Client: A loop tryptophan sits amid the site I'm studying on RNase P subunit p30 from Metallosphaera, and I have a 64-residue minibinder for it.

Target: METCIQDPKLIEISSRLGFQGYIVESRKLDEARWQGVKKRLTLVGDSQVSPNTPIVFSKPLSRAQLVKVLNDIKIHGISLDNDNFYLLKKNLLNLAKSKGKYIEIRLNSSSSSVIRRAIEWGYKGAKVIFSSCASRKSELWAPLSLVNYLAFHGADMKDVITWVYTYPLELFKLVSDNS

Starting binder: MIYSSRYRRVFTRYFGRLIKNSSDDELARKLRQFDLAYDEIIDDDDDDDDDDLLEYILERLENL

Computed backbone of the complex, before any changes:
């Protein structure tokens, strides 16, 4: 499952690369509705919107925002990359785990240091997901390439399968239940 | 597409070369480029030897 794709035009290519289900990221409440494409809302920083979508993620830009979103039952997960991964210190990682939040790594804006940190979080029992968040073709991943990339960084294959397949499937099923 | 045993064989040969010669961030880019190159030629049938296919892909990647 590809749980963060910014451009629905990339879905056909992503399907040929090996993903079988898709969630399109939106940063606004969507006036343009259509088409049976599954969507999630991503709130960046202090954005406040009425969550009418079935899945809401947040990209927090400060510790205060991170604490607030981890305590918000309406927010299903947090979205992390080079800009904000350092905010998720041990005590807030434990809060995210206790609240059952997904921890998404945005591959299109994450260096290897973010990837290594996410692997550590996953070993500590966090619900880590690795999503392309692709806005153009060159940012797309194939599942087998992603699995091998994570294994190259030292991740155990059983855990990689959980992060690349199991957790994204759980999230995808939440969106399906709302359609 | 890339679910085939042919893809897995060609990928394995390419990946083995990549990890010897790439930084961690370069590896990510090269993997994505390989997958797109493979996808572009997947409908080119397909009597090609795995080594010939790999060399064809490598030529495309070198011209990027």
């Amino acid at each position: 499952m590809e749980t963060c794709i910014q451009d629905p035009k990339l879905i056909e290519i992503s399907s040929r690369l090996g993903f079988q289900g898709y969630i399109v990221e939106s940063r606004k409440l969507d006036e343009a509705r259509w088409q049976g494409v599954k969507k999630r809302l991503t709130l960046v920083g202090d954005s406040q919107v009425s969550p009418n979508t079935p899945i809401v993620f947040s990209k927090p830009l400060s510790r205060a925002q991170l604490v607030k979103v981890l305590n918000d039952i309406k927010i299903h997960g947090i979205s992390l990359d080079n800009d904000n991964f350092y905010l998720l210190k041990k005590n807030l990682l434990n809060l995210a785990k206790s609240k059952g939040k997904y921890i998404e790594i945005r591959l299109n804006s994450s260096s290897s240091s973010v990837i290594r940190r996410a692997i550590e979080w996953g070993y500590k029992g966090a619900k880590v997901i690795f999503s392309s968040c692709a806005s153009r073709k060159s940012e797309l991943w194939a599942p087998l390439s992603l699995v091998n990339y994570l294994a190259f960084h030292g991740a155990d294959m059983k855990d990689v399968i959980t992060w690349v397949y199991t957790y994204p499937l759980e999230l995808f099923k939440l969106v399906s239940d709302n359609s | 597409m890339i679910y085939s045993s042919r893809y897995r064989r060609v990928f394995t040969r390419y990946f083995g070369r990549l990890i010897k010669n790439s930084s961690d961030d370069e590896l990510a880019r090269k993997l994505r480029q390989f997958d797109l190159a493979y996808d572009e030629i997947i409908d080119d049938d397909d009597d090609d030897d795995d080594d010939d296919l790999l060399e064809y892909i490598l030529e495309r990647l070198e011209n990027l």

Consultant: That tryptophan is the target's W141. Mutations here are always the binder's, and the residues they contact are the target's. All structures and outcomes come from prediction and may differ from real binding.

Client: Round 1 makes Y3E, D25E and A28K. Y3 grazes G18 and Q20, D25 hydrogen-bonds to the S112 backbone, and A28 rests against W141 and Y149.

Consultant: These are predicted to weaken binding greatly, leaving no reliable pose. Lysine may be too long to fit beside those rings.

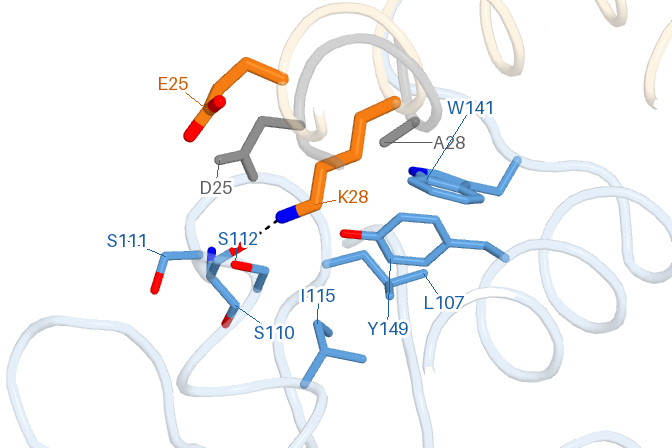
A28K and D25E near target S112, W141 and Y149, with old side chains gray, new ones orange and target residues blue. Here and below, any dashes link polar atoms that lie close in one sampled model; the description keeps to bonds found in a majority of the models.

Client: Round 2 tries F11W, D35E and L36Q. F11 contacts L144, S145 and N148; D35 touches A142 and hydrogen-bonds to S145; L36 meets K137.

Consultant: Predicted binding diminishes sharply, and placement becomes uncertain. The longer side chains may crowd the surface around S145.

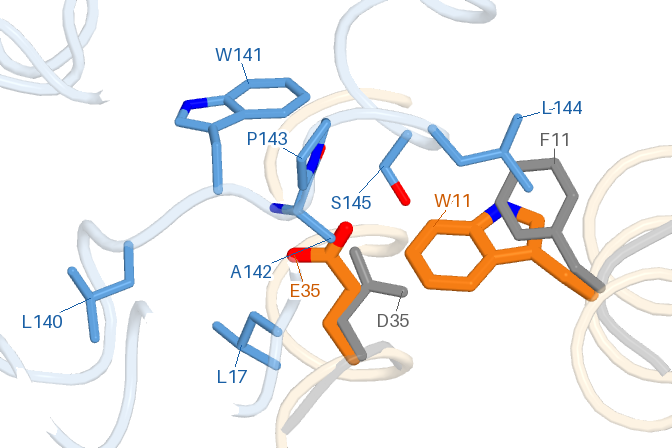
F11W and D35E, overlaid on the earlier pose, near target A142, L144 and S145.

Client: Round 3 pairs Y3Q, in the opening loop, with F11H, on the first helix facing L144, S145 and N148.

Consultant: The pair is predicted to strengthen binding and becomes the current lead. Q3 has no lasting contact, while H11 keeps L144 and hydrogen-bonds to S145. A polar ring plausibly suits a leucine beside a serine, though either mutation could contribute.

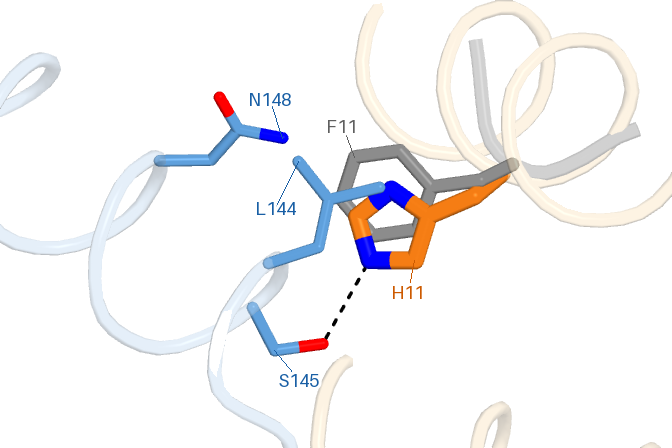
F11H beside target L144, S145 and N148.

Client: Round 4 brings F15Y, L31P and E40R. F15 touches N148; L31 lies against W141, S145 and Y149; E40 forms a salt bridge with K137.

Consultant: Binding is predicted to weaken severely, with no trustworthy pose. Proline may distort the second helix, and arginine may repel K137.

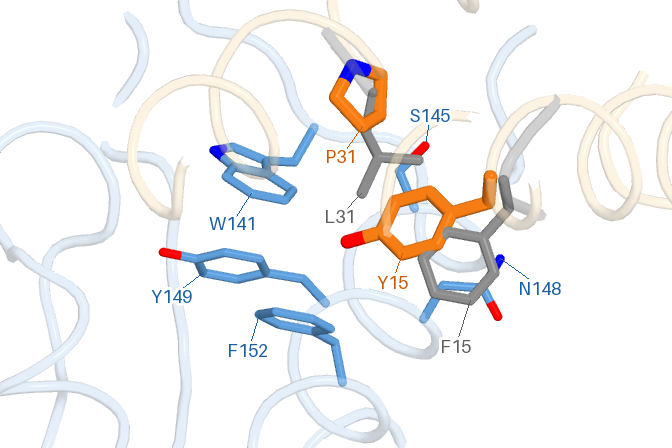
F15Y and L31P near target W141, N148 and Y149.

Client: Round 5 combines I2N, R13M and A28G. I2 touches L17, R13 has no steady partner, and A28 faces W141 and Y149.

Consultant: Together they are predicted to boost binding, so all three enter the current lead. N2 retains L17, M13 stays uninvolved, and G28 only brushes the rings. Binder D24 trades packing on S112 for a backbone hydrogen bond. Glycine may let the helix settle closer, but its effect isn't isolated.

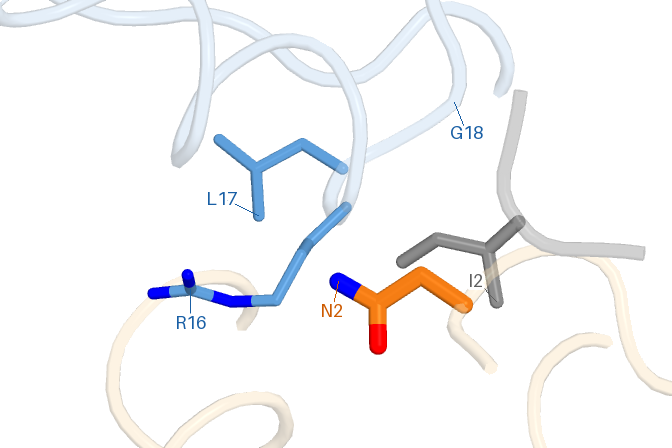
I2N near target R16, L17 and G18.

Client: Round 6 has F15L and D24P. F15 contacts N148. D24 has that S112 bond, a salt bridge with R116 and contact with F152.

Consultant: Predicted binding is essentially unchanged, so the current lead stays. L15 keeps N148, which binder H11 now also touches, and P24 keeps only F152. The salt bridge seems dispensable.

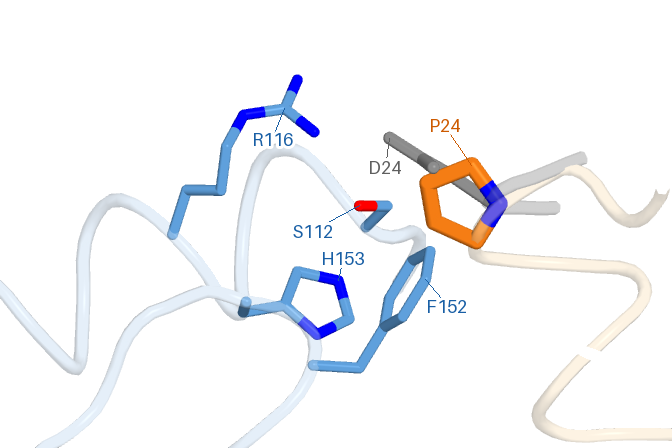
D24P near target S112, R116 and F152.

Client: Round 7 swaps the same aspartate, D24S, and adds E40R. E40 now only skims K137.

Consultant: Again predicted binding holds level, and neither is kept. S24 touches F152 and R40 has no steady partner. This suggests E40R was not round 4's main problem.

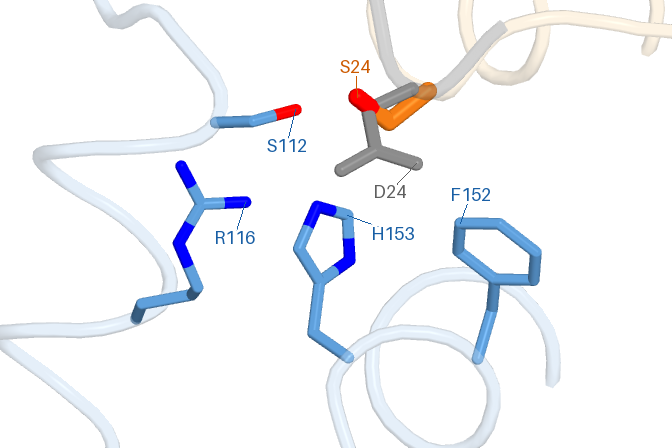
D24S near target S112, R116 and F152.

Client: Round 8 makes H11F and F15L. H11 touches L144 and hydrogen-bonds to S145; F15 meets N148.

Consultant: They are predicted to diminish binding greatly. F11 contacts L144, S145 and N148 without the hydrogen bond, and L15 retains N148. Since round 6 tolerated F15L, losing histidine is the likelier cause.

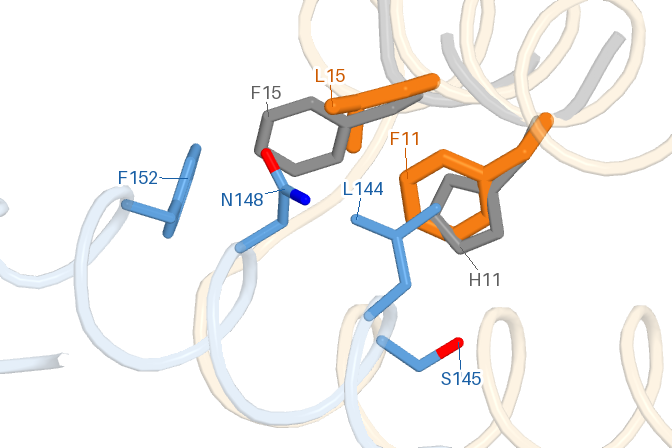
H11F and F15L near target L144, S145 and N148.

Client: Round 9 tries I19R, D25P and L27Y. I19 leans on F152, D25 grazes S112, and L27 contacts Y149 and F152.

Consultant: A large loss of binding is predicted, with no settled pose. Charge and extra bulk may suit this aromatic patch poorly, or proline may disturb the helix.

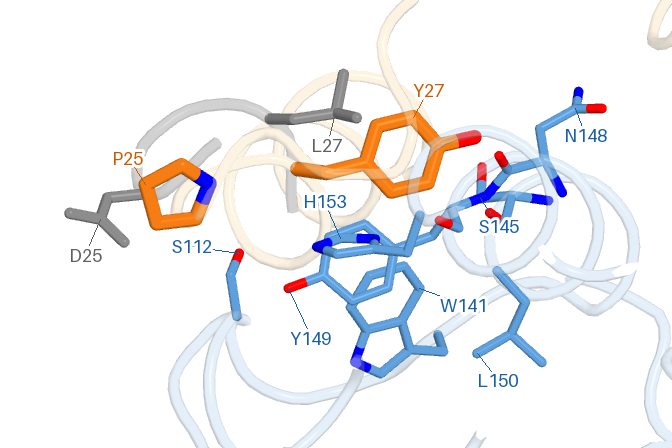
L27Y and D25P, overlaid on the earlier pose, near target S112 and Y149.

Client: Round 10 is R32N and L36R. R32 hydrogen-bonds to the S138 backbone and lies along E139, L140 and W141. L36 touches K137.

Consultant: This is predicted to weaken binding drastically, and placement is unreliable. Asparagine probably cannot span that loop, while R36 would put positive charge beside lysine.

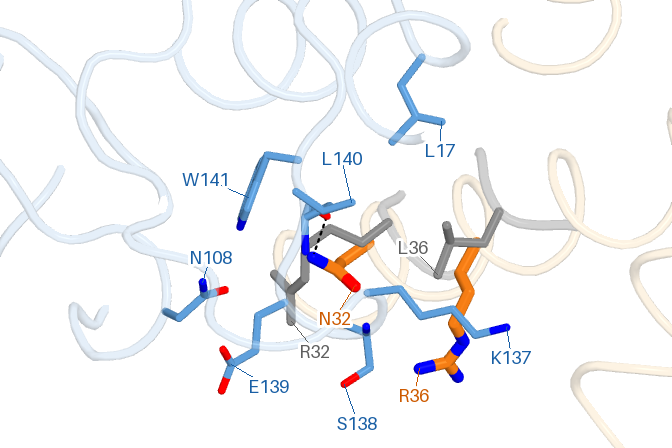
R32N and L36R near target K137, S138 and W141.

Client: Round 11 uses Q3T, H11L and D35L. Q3 now hydrogen-bonds to the G18 backbone. H11 and D35 both hydrogen-bond to S145, touching L144 and A142 respectively.

Consultant: Predicted binding diminishes steeply, without a dependable pose. Leucine side chains cannot hydrogen-bond, so S145 presumably loses its partners.

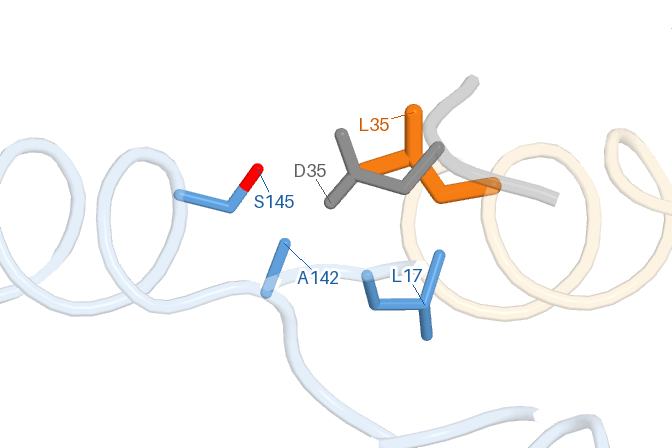
D35L, overlaid on the earlier pose, near target A142 and S145.

Client: Round 12 makes Q3N, R32D and L36N, where the old residues meet G18, the S138–W141 loop and K137 respectively.

Consultant: These are predicted to weaken binding heavily, leaving the pose undetermined. Aspartate lacks arginine's reach and might repel E139.

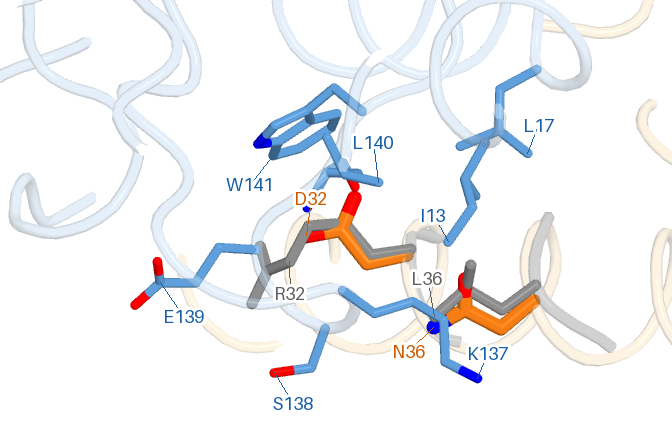
R32D and L36N, overlaid on the earlier pose, near target K137, E139 and W141.

Client: Round 13 pairs G28M with L36Y. G28 brushes W141 and Y149; L36 rests on K137.

Consultant: Binding is predicted to diminish greatly, and no convincing pose emerges. As with lysine in round 1, position 28 may lack room, though tyrosine could also crowd K137.

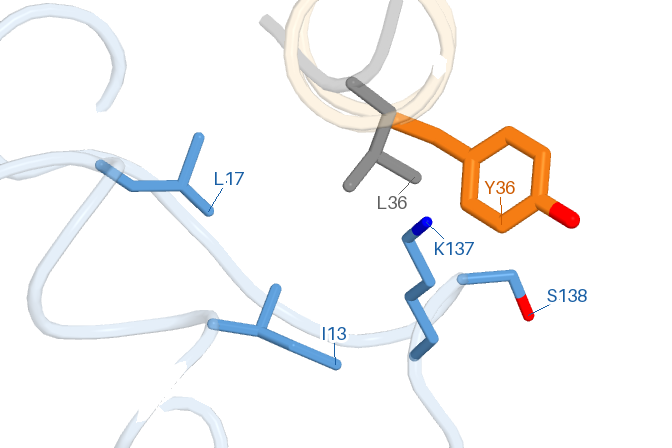
L36Y near target I13, L17 and K137.

Client: Round 14 combines R8L, F15M and L36R, replacing contacts with L144, N148 and K137 respectively.

Consultant: Predicted binding weakens sharply, with placement again in doubt. L36R recurs from round 10, hinting that leucine fits the lysine's hydrocarbon stem better, although it never changes alone.

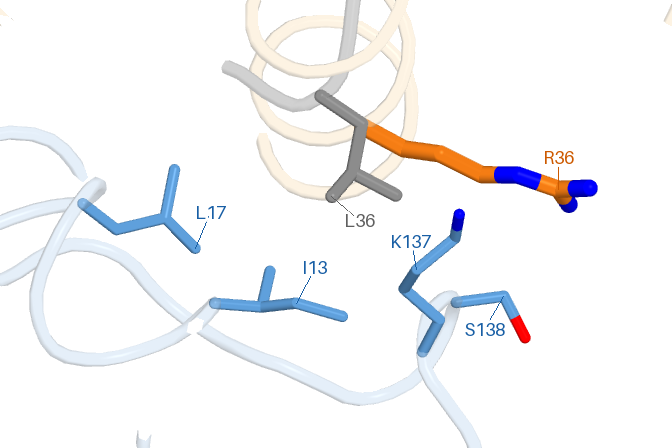
L36R near target I13, L17 and K137.

Client: Round 15 makes M1N, D24P and D47I. M1 and D47 lack steady partners; D24 engages S112, R116 and F152.

Consultant: The set is predicted to strengthen binding and becomes the current lead. N1 grazes R16, and binder N2 gains a backbone-to-backbone hydrogen bond with R16. P24 rests against S112 and F152, while I47 has no lasting contact. Proline can suit a helix's start, but round 6 showed no gain with it, so the opening loop may matter.

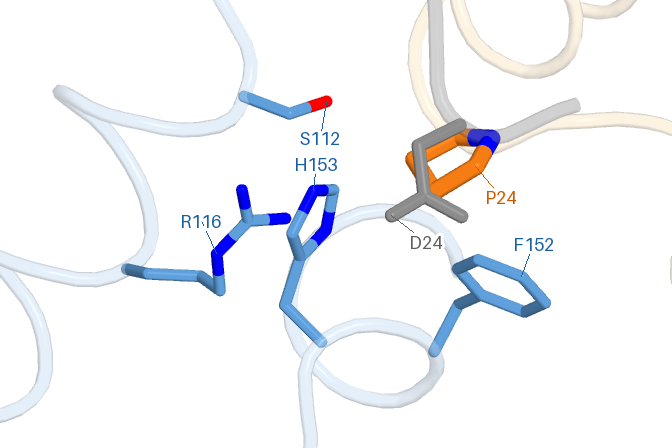
D24P near target S112, R116 and F152.

Client: Round 16 tries I57V and E59S in the third helix, plus L64A at the tail. None steadily touches the target.

Consultant: Predicted binding stays about the same, and they aren't kept. The replacements also lack steady contacts, which probably explains it, although binder L31 loses Y149.

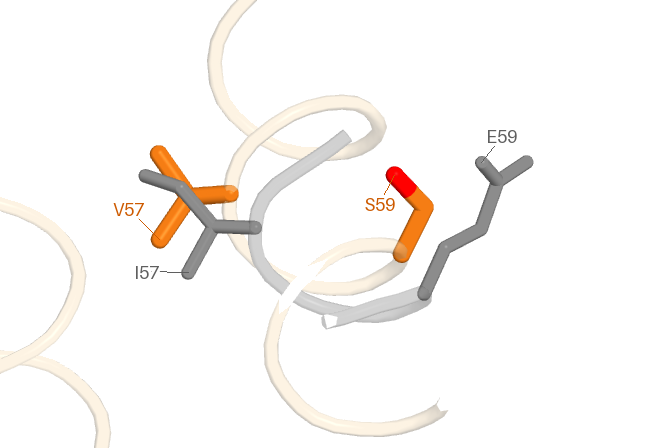
I57V and E59S, with no target residue close enough to draw.

Client: Round 17 has D25S, L31D and R32E. D25 hydrogen-bonds to the S112 backbone, L31 contacts S145 and Y149, and R32 follows the S138–W141 loop.

Consultant: They are predicted to diminish binding severely, with no credible pose. D31 would likely bury a charge, and E32 would face the acidic E139.

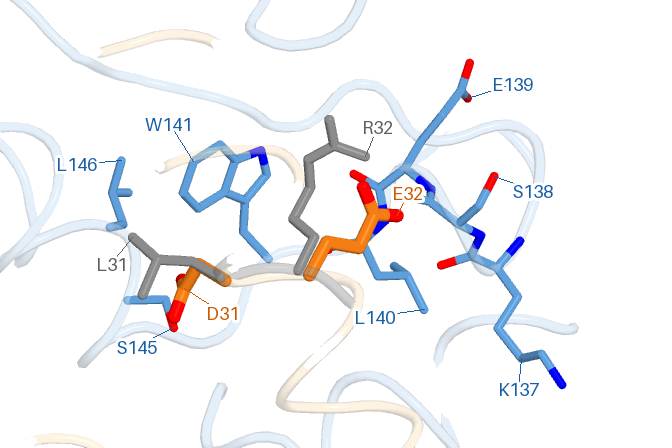
R32E and L31D, overlaid on the earlier pose, near target E139, W141 and S145.

Client: Which design comes out best?

Consultant: The one from round 15, carrying M1N, I2N, Y3Q, F11H, R13M, D24P, A28G and D47I. It is predicted to bind far more strongly than the start, with a confidently modelled interface.

Final binder: NNQSSRYRRVHTMYFGRLIKNSSPDELGRKLRQFDLAYDEIIDDDDIDDDDDLLEYILERLENL

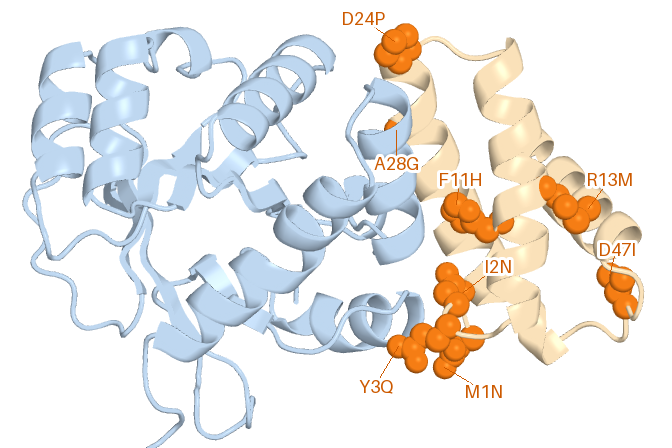
The final complex, with target pale blue, binder pale orange and side chains that differ from the start as orange spheres.

Client: So what does this target want?

Consultant: The predictions favor hydrogen-bonding partners for target S145, namely binder H11 and D35, and the long R32 along the loop holding W141. They favor nonpolar I19, L27 and L31 over the target's Y149 and F152, and L36 against K137. At the edges, binder N2 and D39 meet R16, and D25 meets S112. Positions 24 and 40 and the far helix appear more forgiving.

The predictions argue against bulk at 28, purely nonpolar residues at 11, shorter or acidic ones at 32, proline or charge at 31, and replacing L36. Because mutations always come in groups, each preference remains an inference.